# A minibinder against a DUF3168 domain-containing protein

The starting design, a 64-residue minibinder, laid its three strands against a largely β-sheet face of its target, a DUF3168 domain-containing protein from Hyphomicrobiales.

Target sequence: MTREAAFSALFAAVSSAYPWGLASRRMKLWSEVPAALRPAFFQLESGPEIYQWASPATPKRTLEAKLFIYFDARDPMTPGATAINNALDAIDAALAPESSNIGLGRQTLGGTVYDCKIVGVPVRDTGDLDGDGLAVVAVRLIGP

Starting binder: GKRYLYEAKLYDKNGNLRDSFFIIPDKSVKAAREYLKENIEEAVGVSLDDIVEIDIELFQQIGR

Predicted complex (target, then binder):
Amino acid sequence: MTREAAFSALFAAVSSAYPWGLASRRMKLWSEVPAALRPAFFQLESGPEIYQWASPATPKRTLEAKLFIYFDARDPMTPGATAINNALDAIDAALAPESSNIGLGRQTLGGTVYDCKIVGVPVRDTGDLDGDGLAVVAVRLIGP
Amino acid sequence: GKRYLYEAKLYDKNGNLRDSFFIIPDKSVKAAREYLKENIEEAVGVSLDDIVEIDIELFQQIGR
């Protein structure tokens, strides 16, 4: 696993999973993204990097990305949470264990990583009152 | 309405970043810090003995 290959493969998987108005590995502030480009996806790659040595030759490395999604939930004809639910469900499906690895419970991003998993508690702000929705999802990438 | 997204960063005694996550505090940053000090293992799955510093900083403003 290389850092650039792992983050690039994750970004490709999430980018293809949902019709983002904008997708980037370069963060933008909430105020910099016009409503017309939402839902907008940004991959933040500044999380922790953890080495675990079970052998002197080959470490287990854990990388982390944060998936930021900015929503426009102002359509009065849909429930306020529909956009965020649909996007999160698409991300869940994209990162689900591969059919060839279902017994091992692994998502390898086409063999780029040993495993890729959503972790922790997502930030989930549906924007029900003002139409300004946000999600933040943590993803860990595990490999040698 | 306006909301404020904060990043919580958890450091061990050697200054290594062990975990980070985002929050929108319901009350105040001080209240969020006190909650994390008392409940850190539930929040992130990291041992309290490993973490000696919790840094909470404003990341950005959300909403209008």

Binder L5, F22 and F59 covered a hydrophobic patch around target F68, while binder Q60 and I62 met target W30. Binder R3 paired with target D125 and D130, and binder D19 with target R140. All structures and effects came from comparing computed models, not from measurement.

## The central patch and its borders

With L17Y and I62L introduced into the starting design, predicted binding weakened. The tyrosine kept target P48 and added G47, but the leucine held only target W30, where isoleucine had also reached L134. Binder F22 and I24 lost packing too. Neither mutation could be blamed alone.

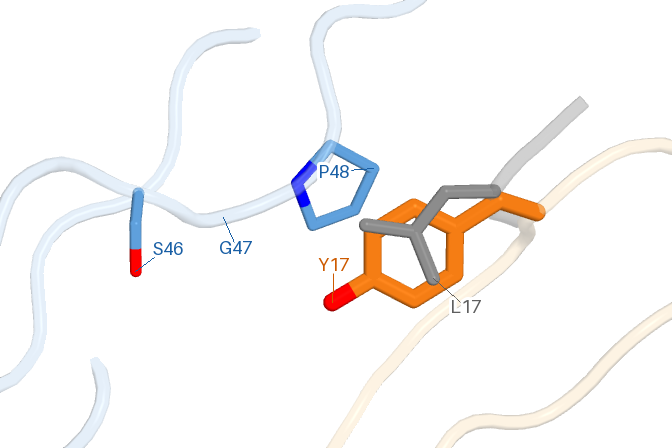
L17Y beside target G47 and P48, with the old side chain gray, the new one orange and target residues blue. These views use one predicted model apiece and draw its polar contacts as dashes; the text follows the consensus of the predictions, so the two can differ.

Compared with the running best, the binder carrying G1Y and F59I showed a large loss of predicted affinity. Binder F59 had rested on target M27, L44 and F68, and the glycine backbone had bonded to target D130. The variant could not be placed reliably, so poorer coverage by isoleucine was only a possible cause.

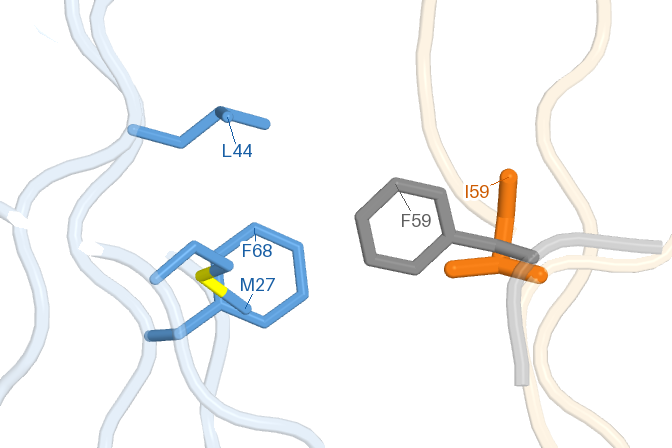
F59I with target M27, L44 and F68.

The Q60R and G63Y variant was predicted to bind far more weakly. The glutamine had packed on target L29 and hydrogen-bonded to Y70 and the W30 backbone, while the glycine had grazed target W30 and D132. Larger residues may have crowded this corner, but no dependable pose emerged.

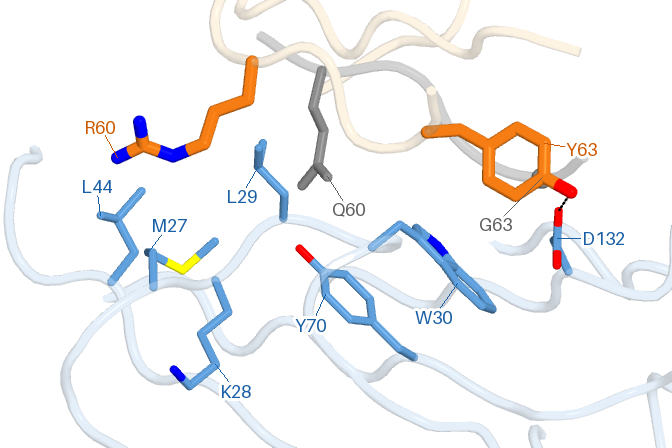
Q60R and G63Y near target L29, W30, Y70 and D132.

Together, L17F, S20E and F22G were modelled as affinity-reducing. Binder F17 still met target P48, but glutamate gave up the serine's hydrogen bonds to target K66. Glycine removed a ring that had spanned target L44, K66, F68 and V136, plausibly a cost that new contacts from binder D19 and F21 to that lysine could not repay.

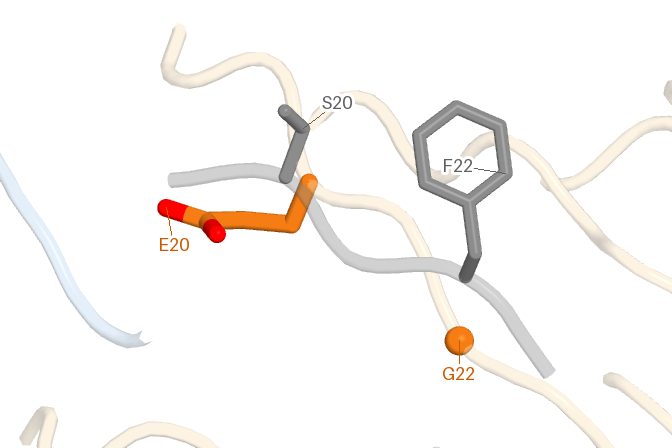
F22G and S20E, with the old binder laid onto the new pose.

When G1S, L17Y and F21A were introduced, predicted binding improved, and this design replaced the start as the running best. Binder S1 kept the backbone bond to target D130, the tyrosine stayed on target P48, and the alanine made no steady contact where phenylalanine had brushed target K66.

The gains lay elsewhere: binder A43 formed a backbone-to-backbone hydrogen bond with target V121, and binder V46 packed against target R140, although binder S20 lost a bond to target K66. Removing the F21 ring may have let the binder settle, but that mutation was not isolated.

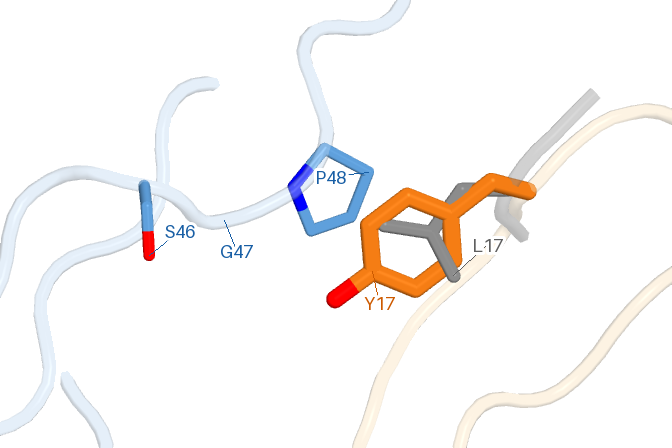
L17Y beside target S46, G47 and P48.

The binder carrying R3V, F22E and I23L showed a large loss of predicted affinity and had no reliable pose. Valine could not replace the arginine's salt bridges to target D125 and D130, and glutamate put a charge where a ring had covered the hydrophobic patch. Either seemed a likelier cause than the change at binder I23, which had only skimmed target V123.

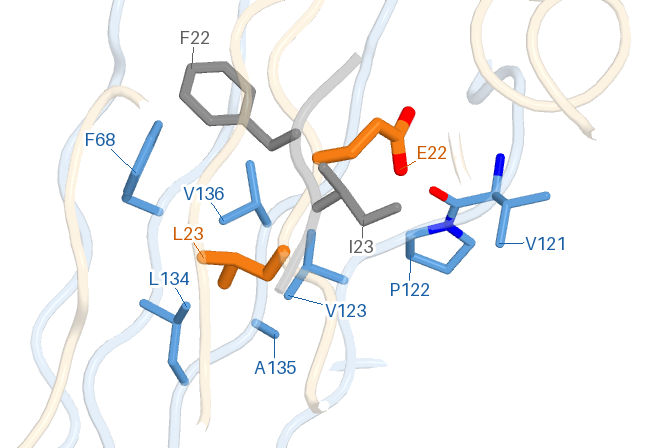
F22E and I23L laid onto the earlier design's pose, near target F68, V123 and V136.

The L5V, V44I and G45K variant was expected to bind more weakly than the running best. Binder L5 had reached target F68, V123 and L134; the shorter valine scarcely reached the last. Binder I44 remained marginal, and although the lysine packed on target G120 and V121, the recently gained contacts of binder A43 and V46 disappeared.

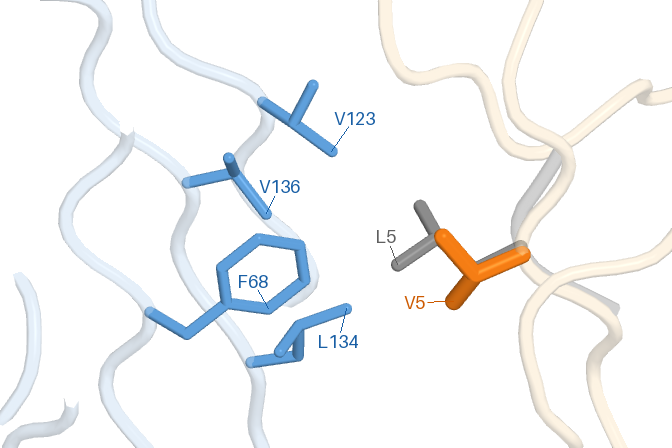
L5V facing target F68, V123 and L134.

L5M with E42D was affinity-neutral in the prediction and was not kept. Methionine held target L134 and traded F68 and V123 for V136, while aspartate, like glutamate, hardly met target G120 and V121. Binder A43 lost its backbone bond. Position 5 seemed to tolerate another long hydrophobic side chain.

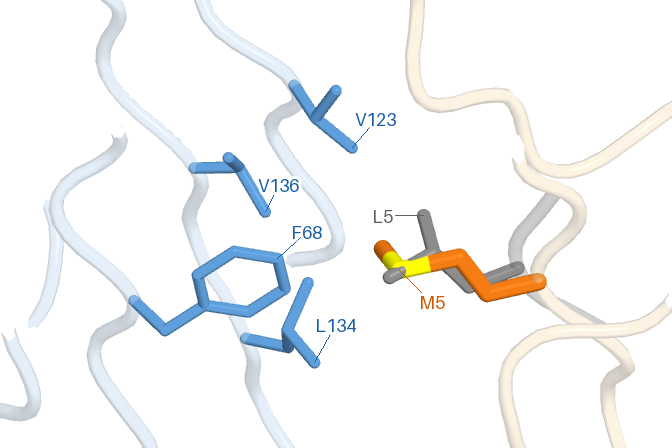
L5M among target F68, V123, L134 and V136.

## Around target V121, V123 and W30

Introducing I24Y and G63N weakened predicted binding. The tyrosine preserved packing on target V123 and D125 and added a hydrogen bond to D125, while the asparagine stayed peripheral. However, binder S1 lost target D130 and binder L5 lost target V123, which may have outweighed the new bond.

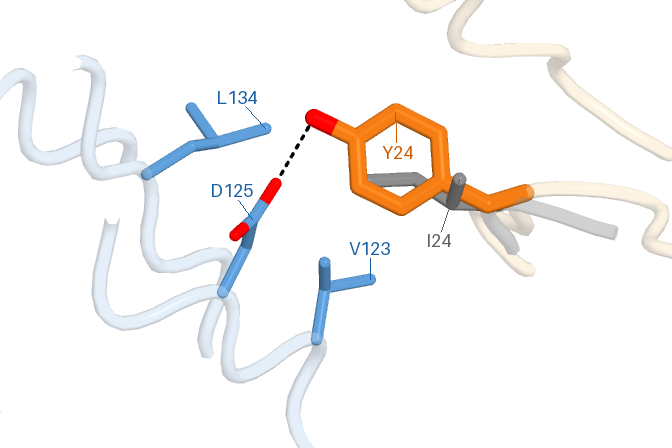
I24Y beside target V123 and D125.

The design with R18S and A43V showed a large drop in predicted affinity. The pose shifted, and the valine lacked the alanine's backbone bond to target V121. The serine made no steady contact where arginine had lightly touched target P48, I50 and R140. A β-branched residue may have suited the binder helix at 43 poorly, though the two effects were not separated.

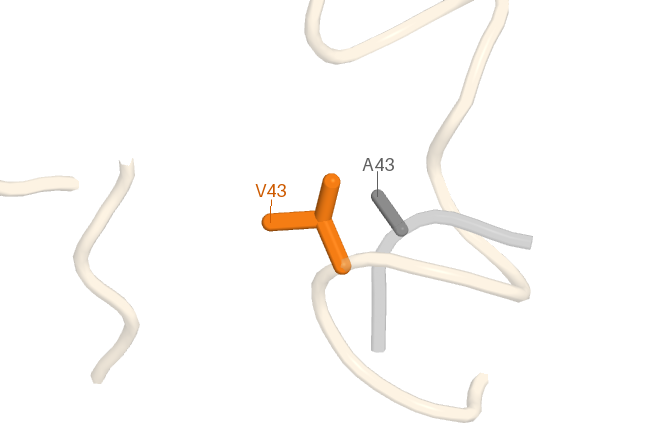
A43V, with the old binder superimposed on the new pose.

The A43M and Q60M variant was predicted to bind more tightly and became the running best. Binder M43 kept the backbone bond to target V121 and also packed against it. Binder M60 exchanged the glutamine's hydrogen bonds for packing across target L29, W30, F68 and Y70. Flexible, nonpolar side chains plausibly suited both sites, and either could have supplied the gain.

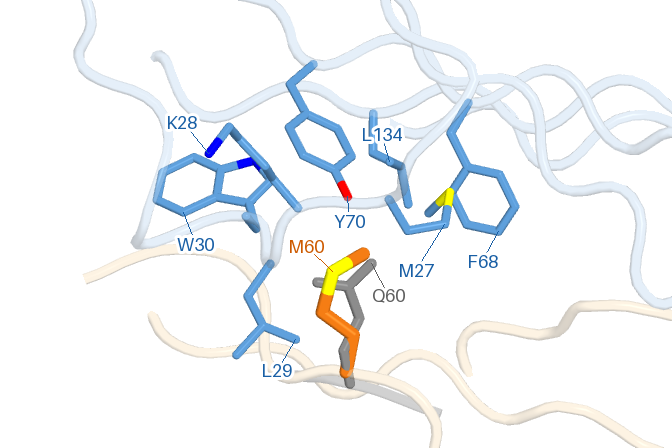
Q60M among target L29, W30, F68 and Y70.

The pair E42K and R64E was computed to be strongly affinity-reducing. Binder position 42 stayed at the fringe despite its reversed charge, but neighbouring M43 lost both its bond and its packing with target V121. The new glutamate also lacked the arginine's backbone bond to target D132.

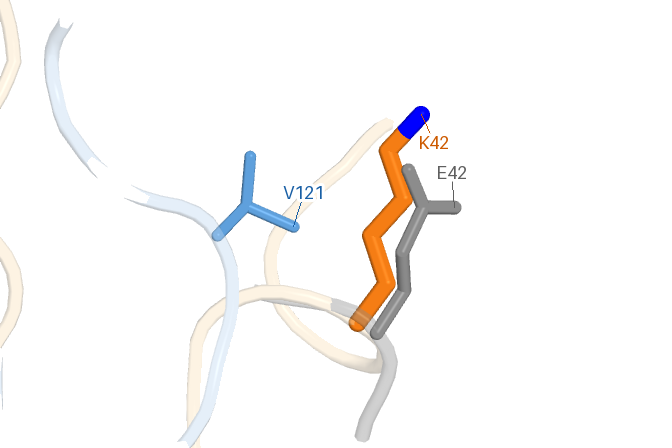
E42K next to target V121.

When R18M and I62V went into the running best, predicted binding fell sharply. Local contacts explained little: binder M18 remained peripheral, and the valine still lay against target W30 and L134. Further away, binder M43 again let go of target V121, and binder F22 lost target L44.

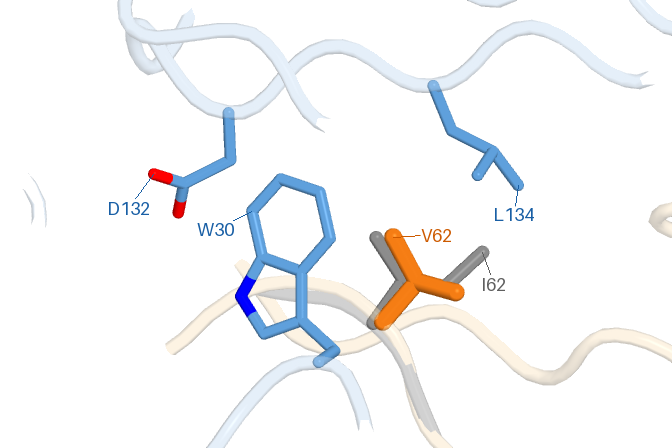
I62V with target W30, D132 and L134.

Against the running best, the binder carrying Y17F and G63W showed a large loss of modelled affinity. Phenylalanine preserved the packing on target G47 and P48, and binder W63 gained a backbone bond to target W30. Binder S1 lost its bond to target D130, but the contacts did not account for so large a fall.

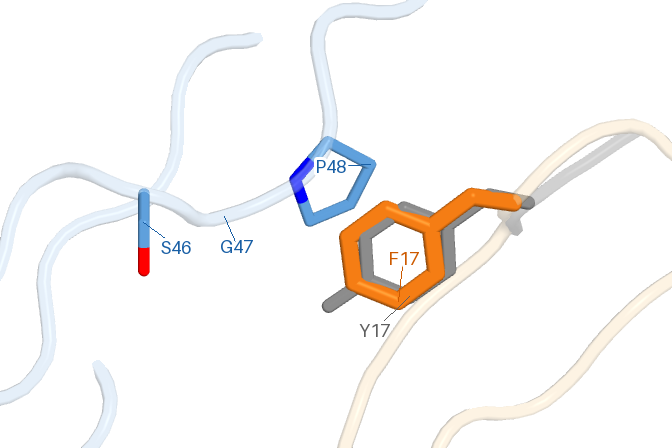
Y17F against target G47 and P48.

The M43L, M60F and R64Y variant was predicted to bind more weakly. Leucine preserved the contacts with target V121, and phenylalanine kept those of binder M60 while adding target L134. Yet the tyrosine lost the backbone bond to target D132, and binder S1 and L5 lost target D130 and V123, respectively. Extra local packing apparently did not compensate.

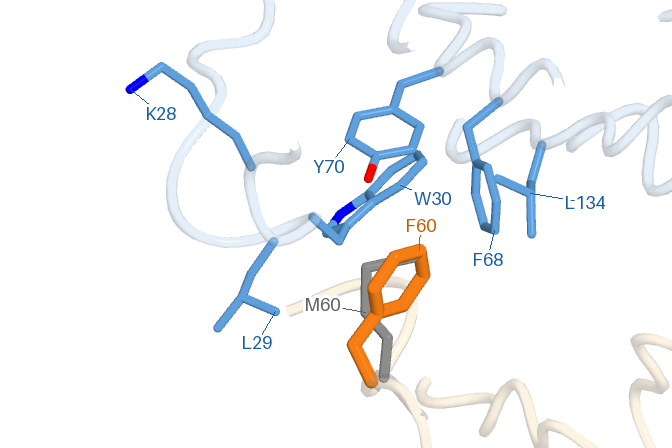
M60F among target L29, W30, F68, Y70 and L134.

## The target's P48 loop and charged rims

Y17R with G63Y was predicted to be strongly affinity-reducing, and no trustworthy pose was found. It removed the ring lying on target G47 and P48 and put bulk near target W30 and D132. Every design replacing binder G63 had fared worse, suggesting a need for glycine's size or flexibility, though each carried another mutation.

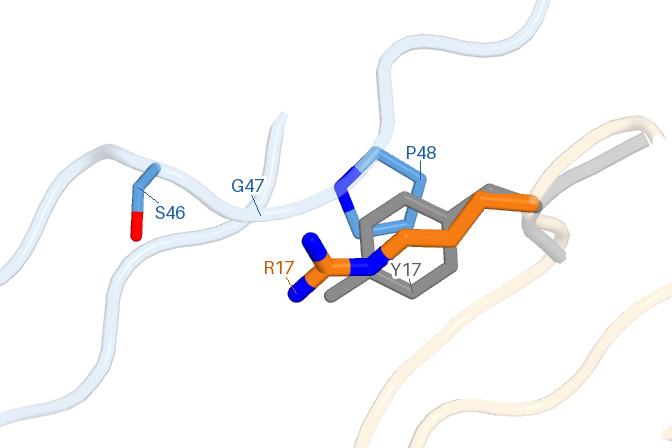
Y17R laid onto the earlier design's pose, beside target G47 and P48.

With D19A and R64E introduced, predicted binding improved, and both were carried forward. Binder D19 had formed salt bridges with target K66 and R140 but sat close to the target's negatively charged E64. Alanine gave up attraction and repulsion alike, while binder R18 gained a backbone bond to target R140 and binder S20 regained its bond to target K66.

The binder's new E64 lost the backbone bond to target D132. Since R64E had also appeared in a much poorer design, relief of repulsion at position 19 was a plausible but unproven explanation.

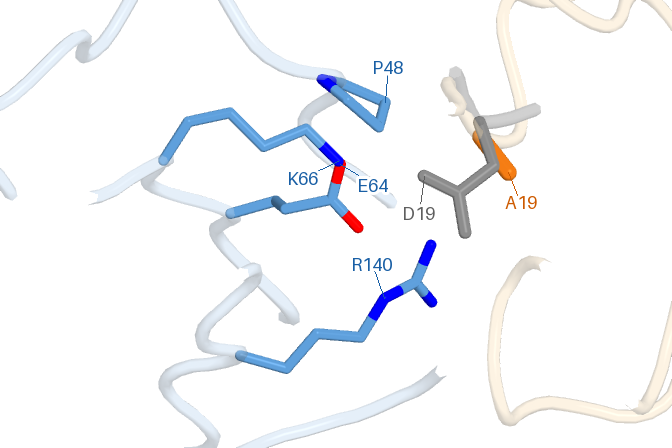
D19A near target P48, E64, K66 and R140.

The binder carrying R3N, Y17L and V46I showed a large loss of expected affinity and could not be positioned with confidence. Asparagine lacked the charge and reach that arginine had offered target D125 and D130. The other mutations altered residues that had packed on the target's P48 loop and R140, so they may have contributed.

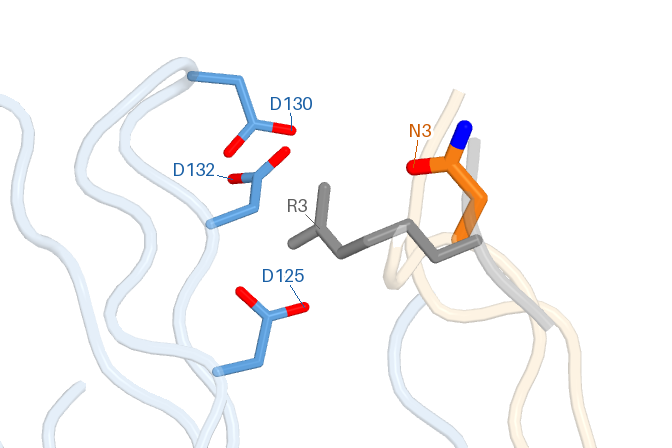
R3N laid onto the earlier design's pose, with target D125, D130 and D132.

The V44A, Q61D and E64I variant was predicted to bind more weakly than the running best. The backbones of binder A44 and G45 gained bonds to target R140 as binder R18 lost its own. Binder positions 61 and 64 still only grazed target W30 and D132, respectively. These contacts offered no clear reason for the decline.

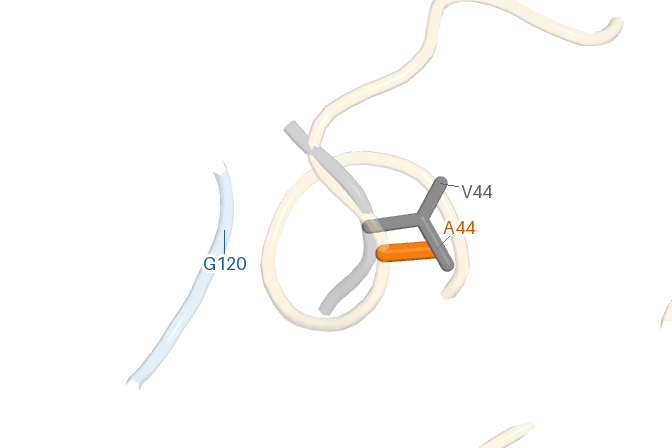
V44A near target G120.

## The whole interface

The best design overall carried G1S, L17Y, D19A, F21A, A43M, Q60M and R64E. Its interface was confidently modelled, and its predicted binding was far better than that of the start.

Final binder: SKRYLYEAKLYDKNGNYRASAFIIPDKSVKAAREYLKENIEEMVGVSLDDIVEIDIELFMQIGE

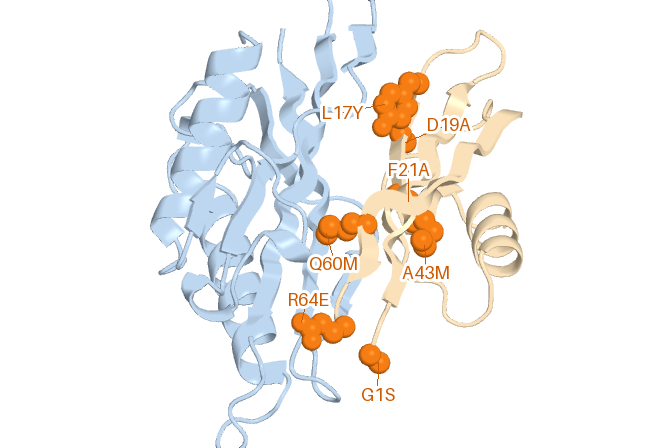
The final complex, with the target pale blue, the binder pale orange and side chains that differ from the start as orange spheres.

The predictions favored a hydrophobic centre, with aromatic binder F22 and F59 over target L44 and F68, flanked by aliphatic binder L5, I24 and I62. They also favored methionines at binder 43 and 60, introduced together: one against target V121 with its backbone bond intact, the other among target L29, F68 and Y70.

At the rims, they favored arginine at binder 3 for target D125 and D130, tyrosine at binder 17 on the target's P48 loop, and serine at binder 20 for target K66. Alanines at binder 19 and 21 accompanied gains. The backbones of binder S1 and R18 held target D130 and R140, respectively, and binder V46 packed on that arginine.

Because mutations always came in groups, the warnings were inferences. The predictions disfavored designs that removed binder R3 or the rings at 22 and 59, shortened L5, or replaced I62 or G63, and they hinted against an acid beside target E64. A new local contact often came with a poorer prediction when backbone bonds to target V121 or D130 were lost elsewhere.